The target is a GrpB domain from Bhargavaea, a predicted nucleotidyltransferase of the UPF0157 family.

Target sequence: MRNLEMVAYRREWATEFKETARKLKKILGENLTDIHHIGSTSIPGMAAKPVIDILVEVRDIGELETFNHQMELEGFVARGEHGVPGRRYFVRAEGNVHTHHVHMFANGSDQVKRHLAFRDYLRKHPVEAERYRSLKMRIAEEGVKDVKLYQERKAPLIRELQESAEKWMEARNAKTP

Starting minibinder: MRRFFDDLGDDFYELYENFQPLLEDATDDQQRRLRRGFRELRRGRERGDDAFAAAAEALRRLLYDVWFEQYDI

Predicted complex (target, then binder):
Amino acid sequence: MRNLEMVAYRREWATEFKETARKLKKILGENLTDIHHIGSTSIPGMAAKPVIDILVEVRDIGELETFNHQMELEGFVARGEHGVPGRRYFVRAEGNVHTHHVHMFANGSDQVKRHLAFRDYLRKHPVEAERYRSLKMRIAEEGVKDVKLYQERKAPLIRELQESAEKWMEARNAKTP
Amino acid sequence: MRRFFDDLGDDFYELYENFQPLLEDATDDQQRRLRRGFRELRRGRERGDDAFAAAAEALRRLLYDVWFEQYDI
Repeated sequence: MRNLEMVAYRREWATEFKETARKLKKILGENLTDIHHIGSTSIPGMAAKPVIDILVEVRDIGELETFNHQMELEGFVARGEHGVPGRRYFVRAEGNVHTHHVHMFANGSDQVKRHLAFRDYLRKHPVEAERYRSLKMRIAEEGVKDVKLYQERKAPLIRELQESAEKWMEARNAKTP
Repeated sequence: MRRFFDDLGDDFYELYENFQPLLEDATDDQQRRLRRGFRELRRGRERGDDAFAAAAEALRRLLYDVWFEQYDI
């Protein structure tokens, strides 16, 4: 059973993303069309598991297996879709501790838009970001170490925030046709 | 769950196996939602190609919702 690990925000996470993004751009070359820092480590001030989540947009998702060897030389182990249709998933670890999760999707995927809306919404709405941070810290302070129980306690707020983020992003797009 | 896919045919067994990492980590609420989605997919096959395609798309979106709920710690 995985144990919950939660730490306060570290400014170094942005630097770690940039260093990793540089490596991924070199490996993927012209197939990489965009790369994003996502998840809680991409939101200043947010408490998070110290794993860098990276979202990559590619021109041709069907060619990604051809890069698996080069990815492995840099420590990124290919996991295929790993339960998420249309994704190519990679894990980088130091020993048994995951440090990076890379999620690759075809350029313009709805999943890219969803993750960016959530990230940008929380970056721009400190009160809502604090609701999320406080819930995470409260669950950890109660001694919850079971990740599944943590996810159960967190999921209703995640669904609420994701819905708000999508509505917020749609309203922004309507104002700037 | 294997018996559920037996009713839907071999193609659904492979689909189920592809999503096992997500299903194994699913909370009780997520499992209920996913189980309903798979039932609707089977019903859609019984009603025809258009109903099947709609149910498959709904299930795909549900899988993304569950992943979104799980991934960010």

All structures and effects described here were predicted by computer, not measured.

The first mutant changed the binder's Glu14 to His in helix 1 and Arg45 to Lys in helix 2. Neither original residue touched the target steadily. When these edits entered the parent, the best design so far, predicted binding was essentially unchanged. The replacements also stayed clear, and the parent was kept.

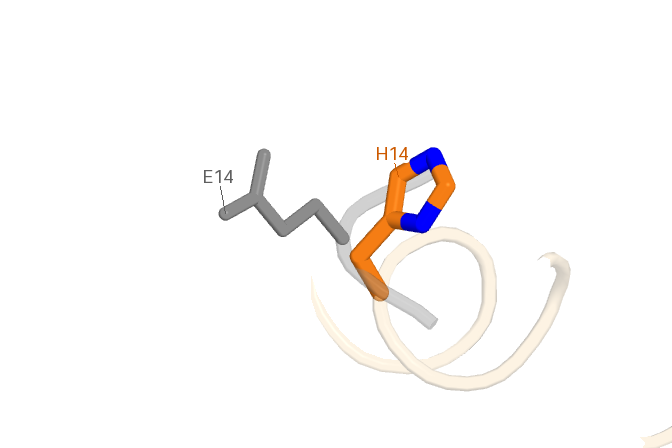
Glu14 to His, with no target residue near enough to draw; close-ups show old side chains gray, new ones orange and target residues blue. Throughout, dashed lines are the polar contacts of just the one model drawn; a bond that most other predictions lack is treated as absent in the text.

Next came Trp67 to Ser and Asp72 to Asn. Trp67, in helix 3, packed against the target's Val84, Arg87, His103, Phe105 and His115, while Asp72, in the tail, hydrogen-bonded to its Ser40, Tyr132 and Lys154. Predicted affinity was lower than the parent's. Ser67 managed only a hydrogen bond to Arg87, and Asn72 grazed its neighbors. Losing the broad indole ring plausibly hurt, though the edits were not separated.

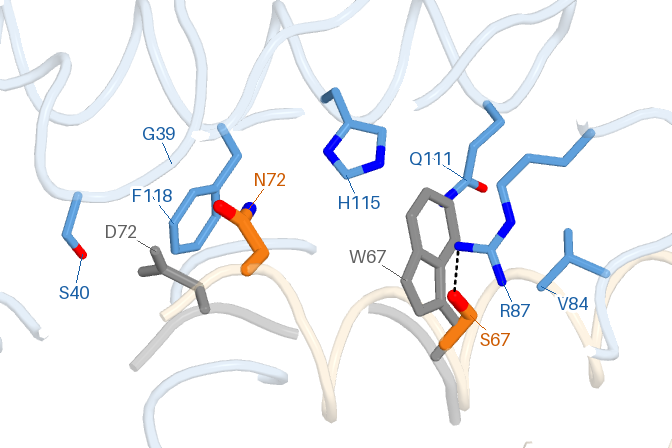
Trp67 to Ser and Asp72 to Asn, with target Ser40, Val84, Arg87 and His115.

Asp72 to Asn was then paired with Asp28 to Pro, at a helix 2 residue near the target's like-charged Glu152. For this mutant, modelled binding strength shrank. Pro28 scarcely reached Glu152, and Asn72 kept its backbone bonds but lost those to target Ser40. That loss, or proline's rigidity, may have outweighed any relief from repulsion.

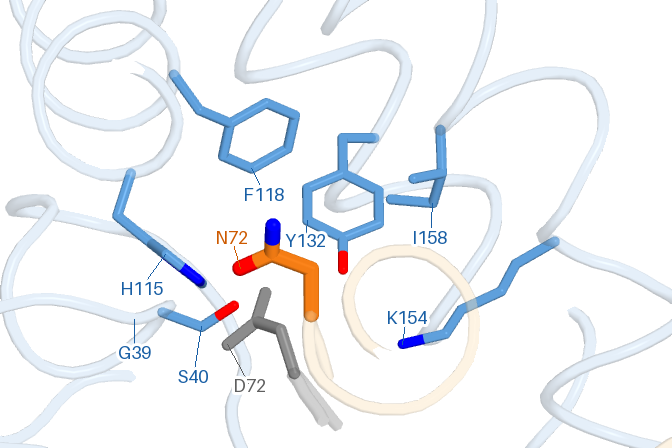
Asp72 to Asn, with target Ser40, Phe118, Tyr132 and Lys154.

Another mutant combined Trp67 to Ile with Ile73 to Met. Besides the tryptophan's broad contact, the parent had terminal Ile73 resting on the target's Lys49 and Tyr150. With these edits, predicted binding was greatly weakened. Ile67 reached only target Val84, Met73 shifted to His115 and Phe118, and the binder's Tyr64 left the target's Val84 and Pro85. Hydrophobicity alone apparently could not replace a large ring, although the rearranged tail may share responsibility.

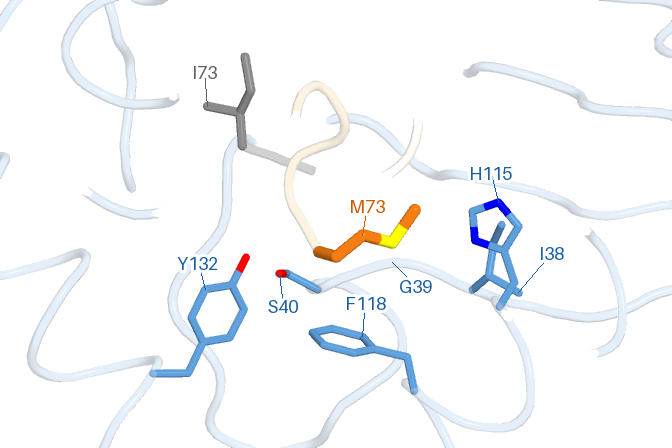
Ile73 to Met, with the old binder laid onto the new pose beside target Ser40, His115 and Phe118.

Pro21 to Val and Thr27 to Ser followed. Pro21, in helix 1, lay against the target's His82, and Thr27, in the following loop, against its Glu152. Computed affinity was higher, and this mutant became the parent. Val21 added contact with target Gly83, Ser27 hydrogen-bonded to Glu152, and the binder's Asn18 gained a bond to target Glu81. Removing proline may have let helix 1 settle better, but either edit could have driven the gain.

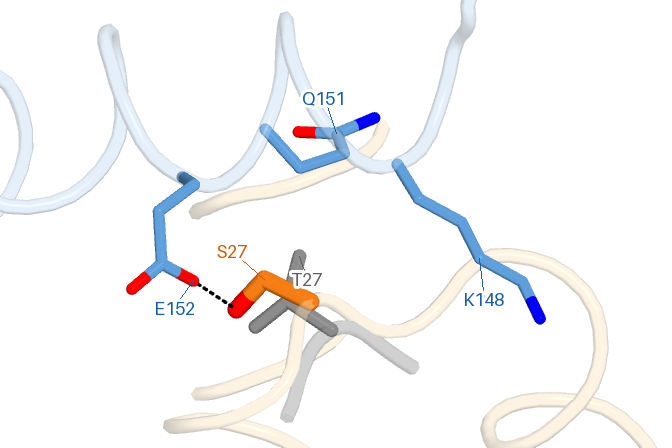
Thr27 to Ser, with target Lys148, Gln151 and Glu152.

The next edits were Asp29 to Gln and Phe68 to Tyr. Asp29, in helix 2, formed a salt bridge with the target's Arg159, and Phe68, in helix 3, nestled among its Arg114, His115, Phe118, Ile158 and Gln162. Predicted binding strength fell. Neutral Gln29 lost the bridge, and Tyr68 retained only His115 and Phe118, perhaps because its hydroxyl fitted poorly in this partly hydrophobic pocket.

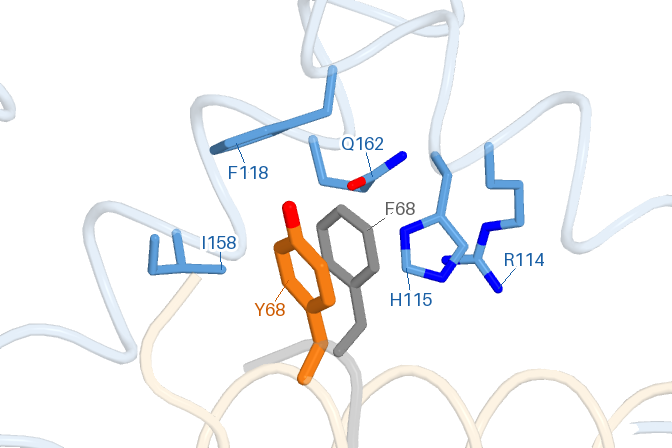
Phe68 to Tyr, with target Arg114, His115, Phe118, Ile158 and Gln162.

Arg33 to Glu came with Asp72 to Glu. Arg33, in helix 2, sat near the target's like-charged Arg159, and Asp72 still held its hydrogen-bond network. When both were introduced, modelled binding weakened sharply. Glu33 found no steady partner, Glu72 bonded only to target Ser40, and the binder's Asp29 lost its salt bridge. Reversing the charge created no new pairing, and the longer acid probably fitted the tail's site badly.

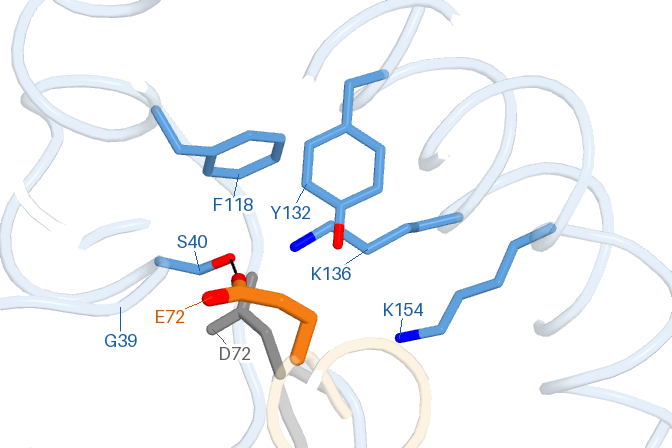
Asp72 to Glu, with target Gly39, Ser40, Tyr132 and Lys154.

Leu22 to Ile, in helix 1, was tried with Arg60 to Glu, in helix 3. The original residues packed on the target's Gly83 and Pro85, respectively. Predicted affinity was far below the parent's. Ile22 only brushed that loop, Glu60 had no steady contact, and the binder's Glu14 and Asn18 lost target Glu81. Together the edits seem to have loosened the hold on this loop.

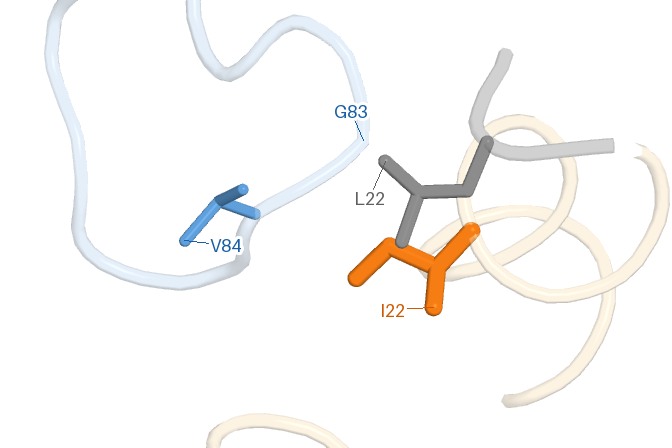
Leu22 to Ile, with target Gly83 and Val84.

Tyr64 to Phe was then combined with Asp72 to Asn. In this parent, Tyr64 in helix 3 packed on the target's Gln111, Arg114 and His115, hydrogen-bonding to Gln111 and His115. Asp72 bonded to target Ser40 but lay near the like-charged Asp53. Computed binding strength grew, and both edits were carried forward. Phe64 kept the packing without the bonds, Asn72 switched to bonding with target Tyr150, and the binder's Arg61 gained salt bridges to target Asp110 and Glu166. Those bridges may explain the gain. Asn72 had appeared in mutants predicted to be weaker, so its value may depend on context.

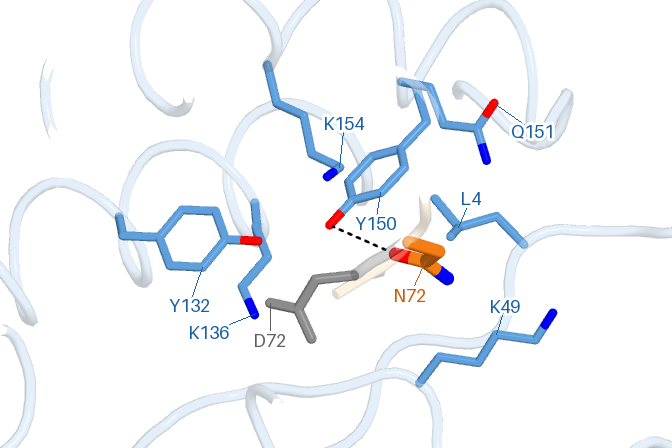
Asp72 to Asn, with target Lys49, Tyr132, Tyr150 and Lys154.

Arg45 to Lys and Arg60 to Glu were next tried together. Arg45 had no steady contact, and Arg60 now only skimmed the target's Pro85. These edits weakened predicted binding. Lys45 stayed clear and Glu60 packed on Pro85, but the binder's Leu15 and Asn18 lost that residue. Since Lys45 had seemed harmless earlier, suspicion fell on Glu60, present both times helix 1 slipped in this way.

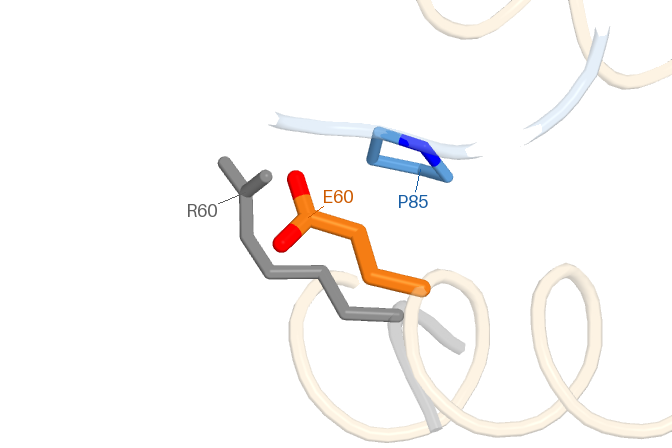
Arg60 to Glu, with target Pro85.

In the tail, Tyr71 to Ser accompanied Ile73 to Val. Tyr71 hydrogen-bonded to the target's Asp53 and His101 and packed on His103, while Ile73 now lay on its Gly39 and Phe118. Modelled affinity was similar, and the parent stayed. Backbone bonds survived, from Ser71 to target Lys154 and from Val73 to Ser40, suggesting that the main chain mattered more here than the side chains.

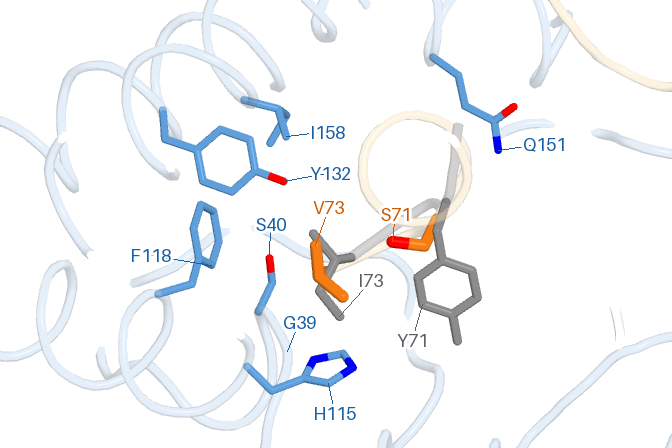
Tyr71 to Ser and Ile73 to Val, with target Gly39, Ser40, Phe118 and Tyr132.

Phe68 to Leu and Glu69 to Arg altered neighbors in helix 3. Phe68 occupied the pocket by the target's Phe118 and Ile158, and Glu69 formed a salt bridge with its Arg159. Predicted binding strength dropped steeply. No reliable placement emerged, so new contacts could not be read. A smaller pocket residue and a positive charge facing Arg159 were both plausible causes.

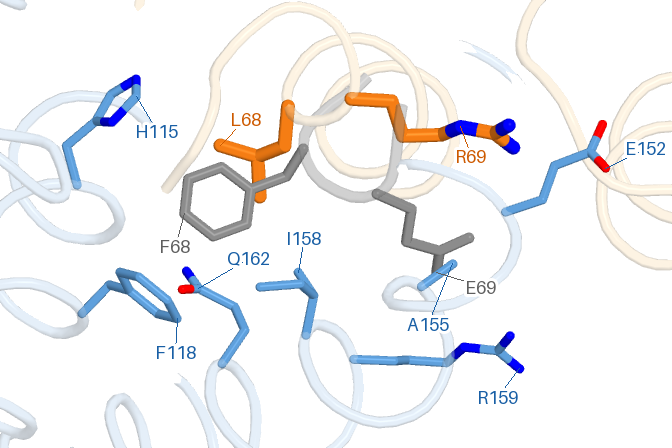
Phe68 to Leu and Glu69 to Arg, laid onto the earlier design's pose beside target Phe118, Ile158 and Arg159.

Tyr71 to Ser returned with Asp25 to Glu. Tyr71 reached the target's Asp53, His101 and His103, whereas Asp25, in helix 1, hardly met its Lys148. The edits left computed binding about the same and were not kept. Glu25 remained peripheral and Ser71 again preserved the backbone bond, reinforcing the impression that this ring was dispensable.

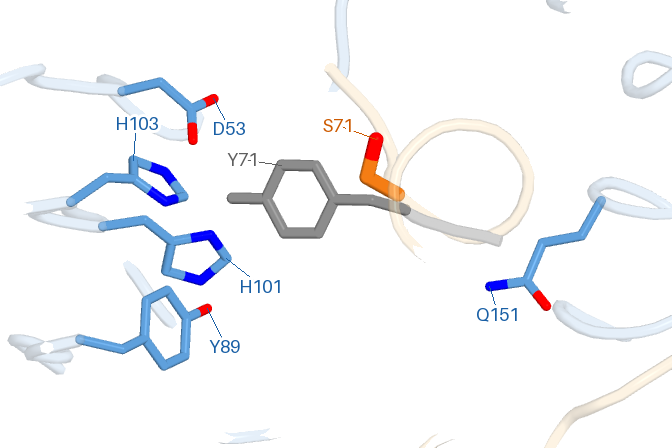
Tyr71 to Ser, with target Asp53, Tyr89, His101 and His103.

Helix 1 next received Asn18 to Gly and Glu24 to Gln. Asn18 hydrogen-bonded to the target's Glu81 and the backbone of its Gly83 and Val84, while Glu24 made no steady contact. Predicted affinity was lower. Gly18 lost those bonds and Gln24 remained uninvolved, making the missing amide, or glycine's poor helix propensity, the likelier cause.

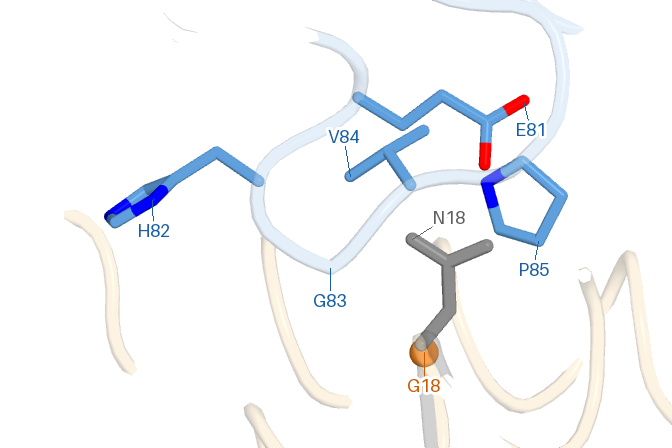
Asn18 to Gly, with target Glu81, Gly83, Val84 and Pro85.

Arg61 to Phe was paired with Phe64 to Tyr in helix 3. Arg61 bridged the target's Asp110 and Glu166, and Phe64 rested on its Gln111, Arg114 and His115. For this mutant, modelled binding strength shrank greatly. Tyr64 regained its bond to His115, but Phe61 merely grazed Arg114. Earlier parents had accommodated Tyr64, so the lost salt bridges probably mattered more.

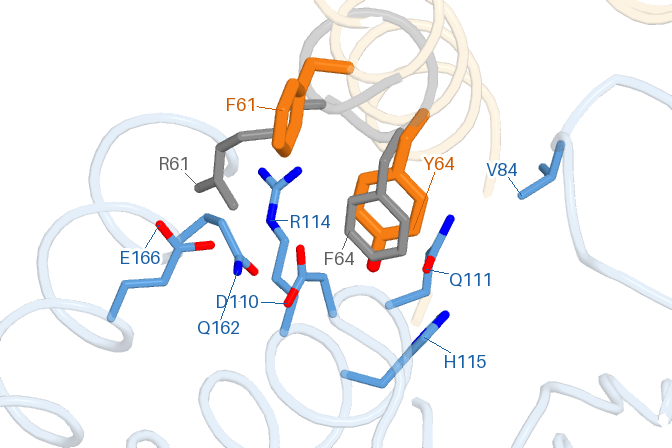
Arg61 to Phe and Phe64 to Tyr, with target Asp110, Arg114, His115 and Glu166.

The best design carried Pro21 to Val, Thr27 to Ser, Tyr64 to Phe and Asp72 to Asn. It was predicted to bind far better than the start, with a confidently modelled interface.

Final sequence: MRRFFDDLGDDFYELYENFQVLLEDASDDQQRRLRRGFRELRRGRERGDDAFAAAAEALRRLLFDVWFEQYNI

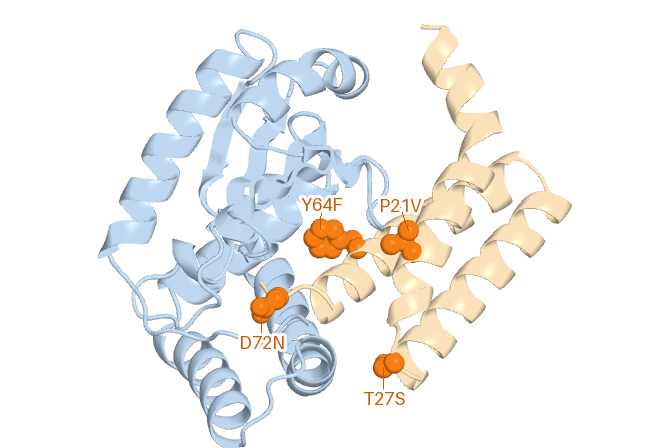
The final complex, with the target pale blue, the binder pale orange and side chains differing from the start as orange spheres.

Although every edit was tested in a pair, the predictions favor an interface centered on the binder's helix 3: Trp67 across the target's Val84, Arg87 and histidines, Phe68 against its Phe118 and Ile158, and Phe64 beside its His115. They favor complementary charges around these rings, with binder Arg61 facing Asp110 and Glu166, and binder Asp29 and Glu69 facing Arg159. In helix 1, they favor Asn18's amide, Val21 and Leu22 along the target loop from Glu81 to Pro85, followed by the small, polar Ser27 near target Glu152. The binder's tail tolerated smaller side chains at 71 and 73 with its backbone still bonded, and Asn72 suited it alongside Phe64. The predictions argue against shrinking Trp67, replacing Phe68, removing those salt bridges, or placing glycine at 18 or glutamate at 60 or 72.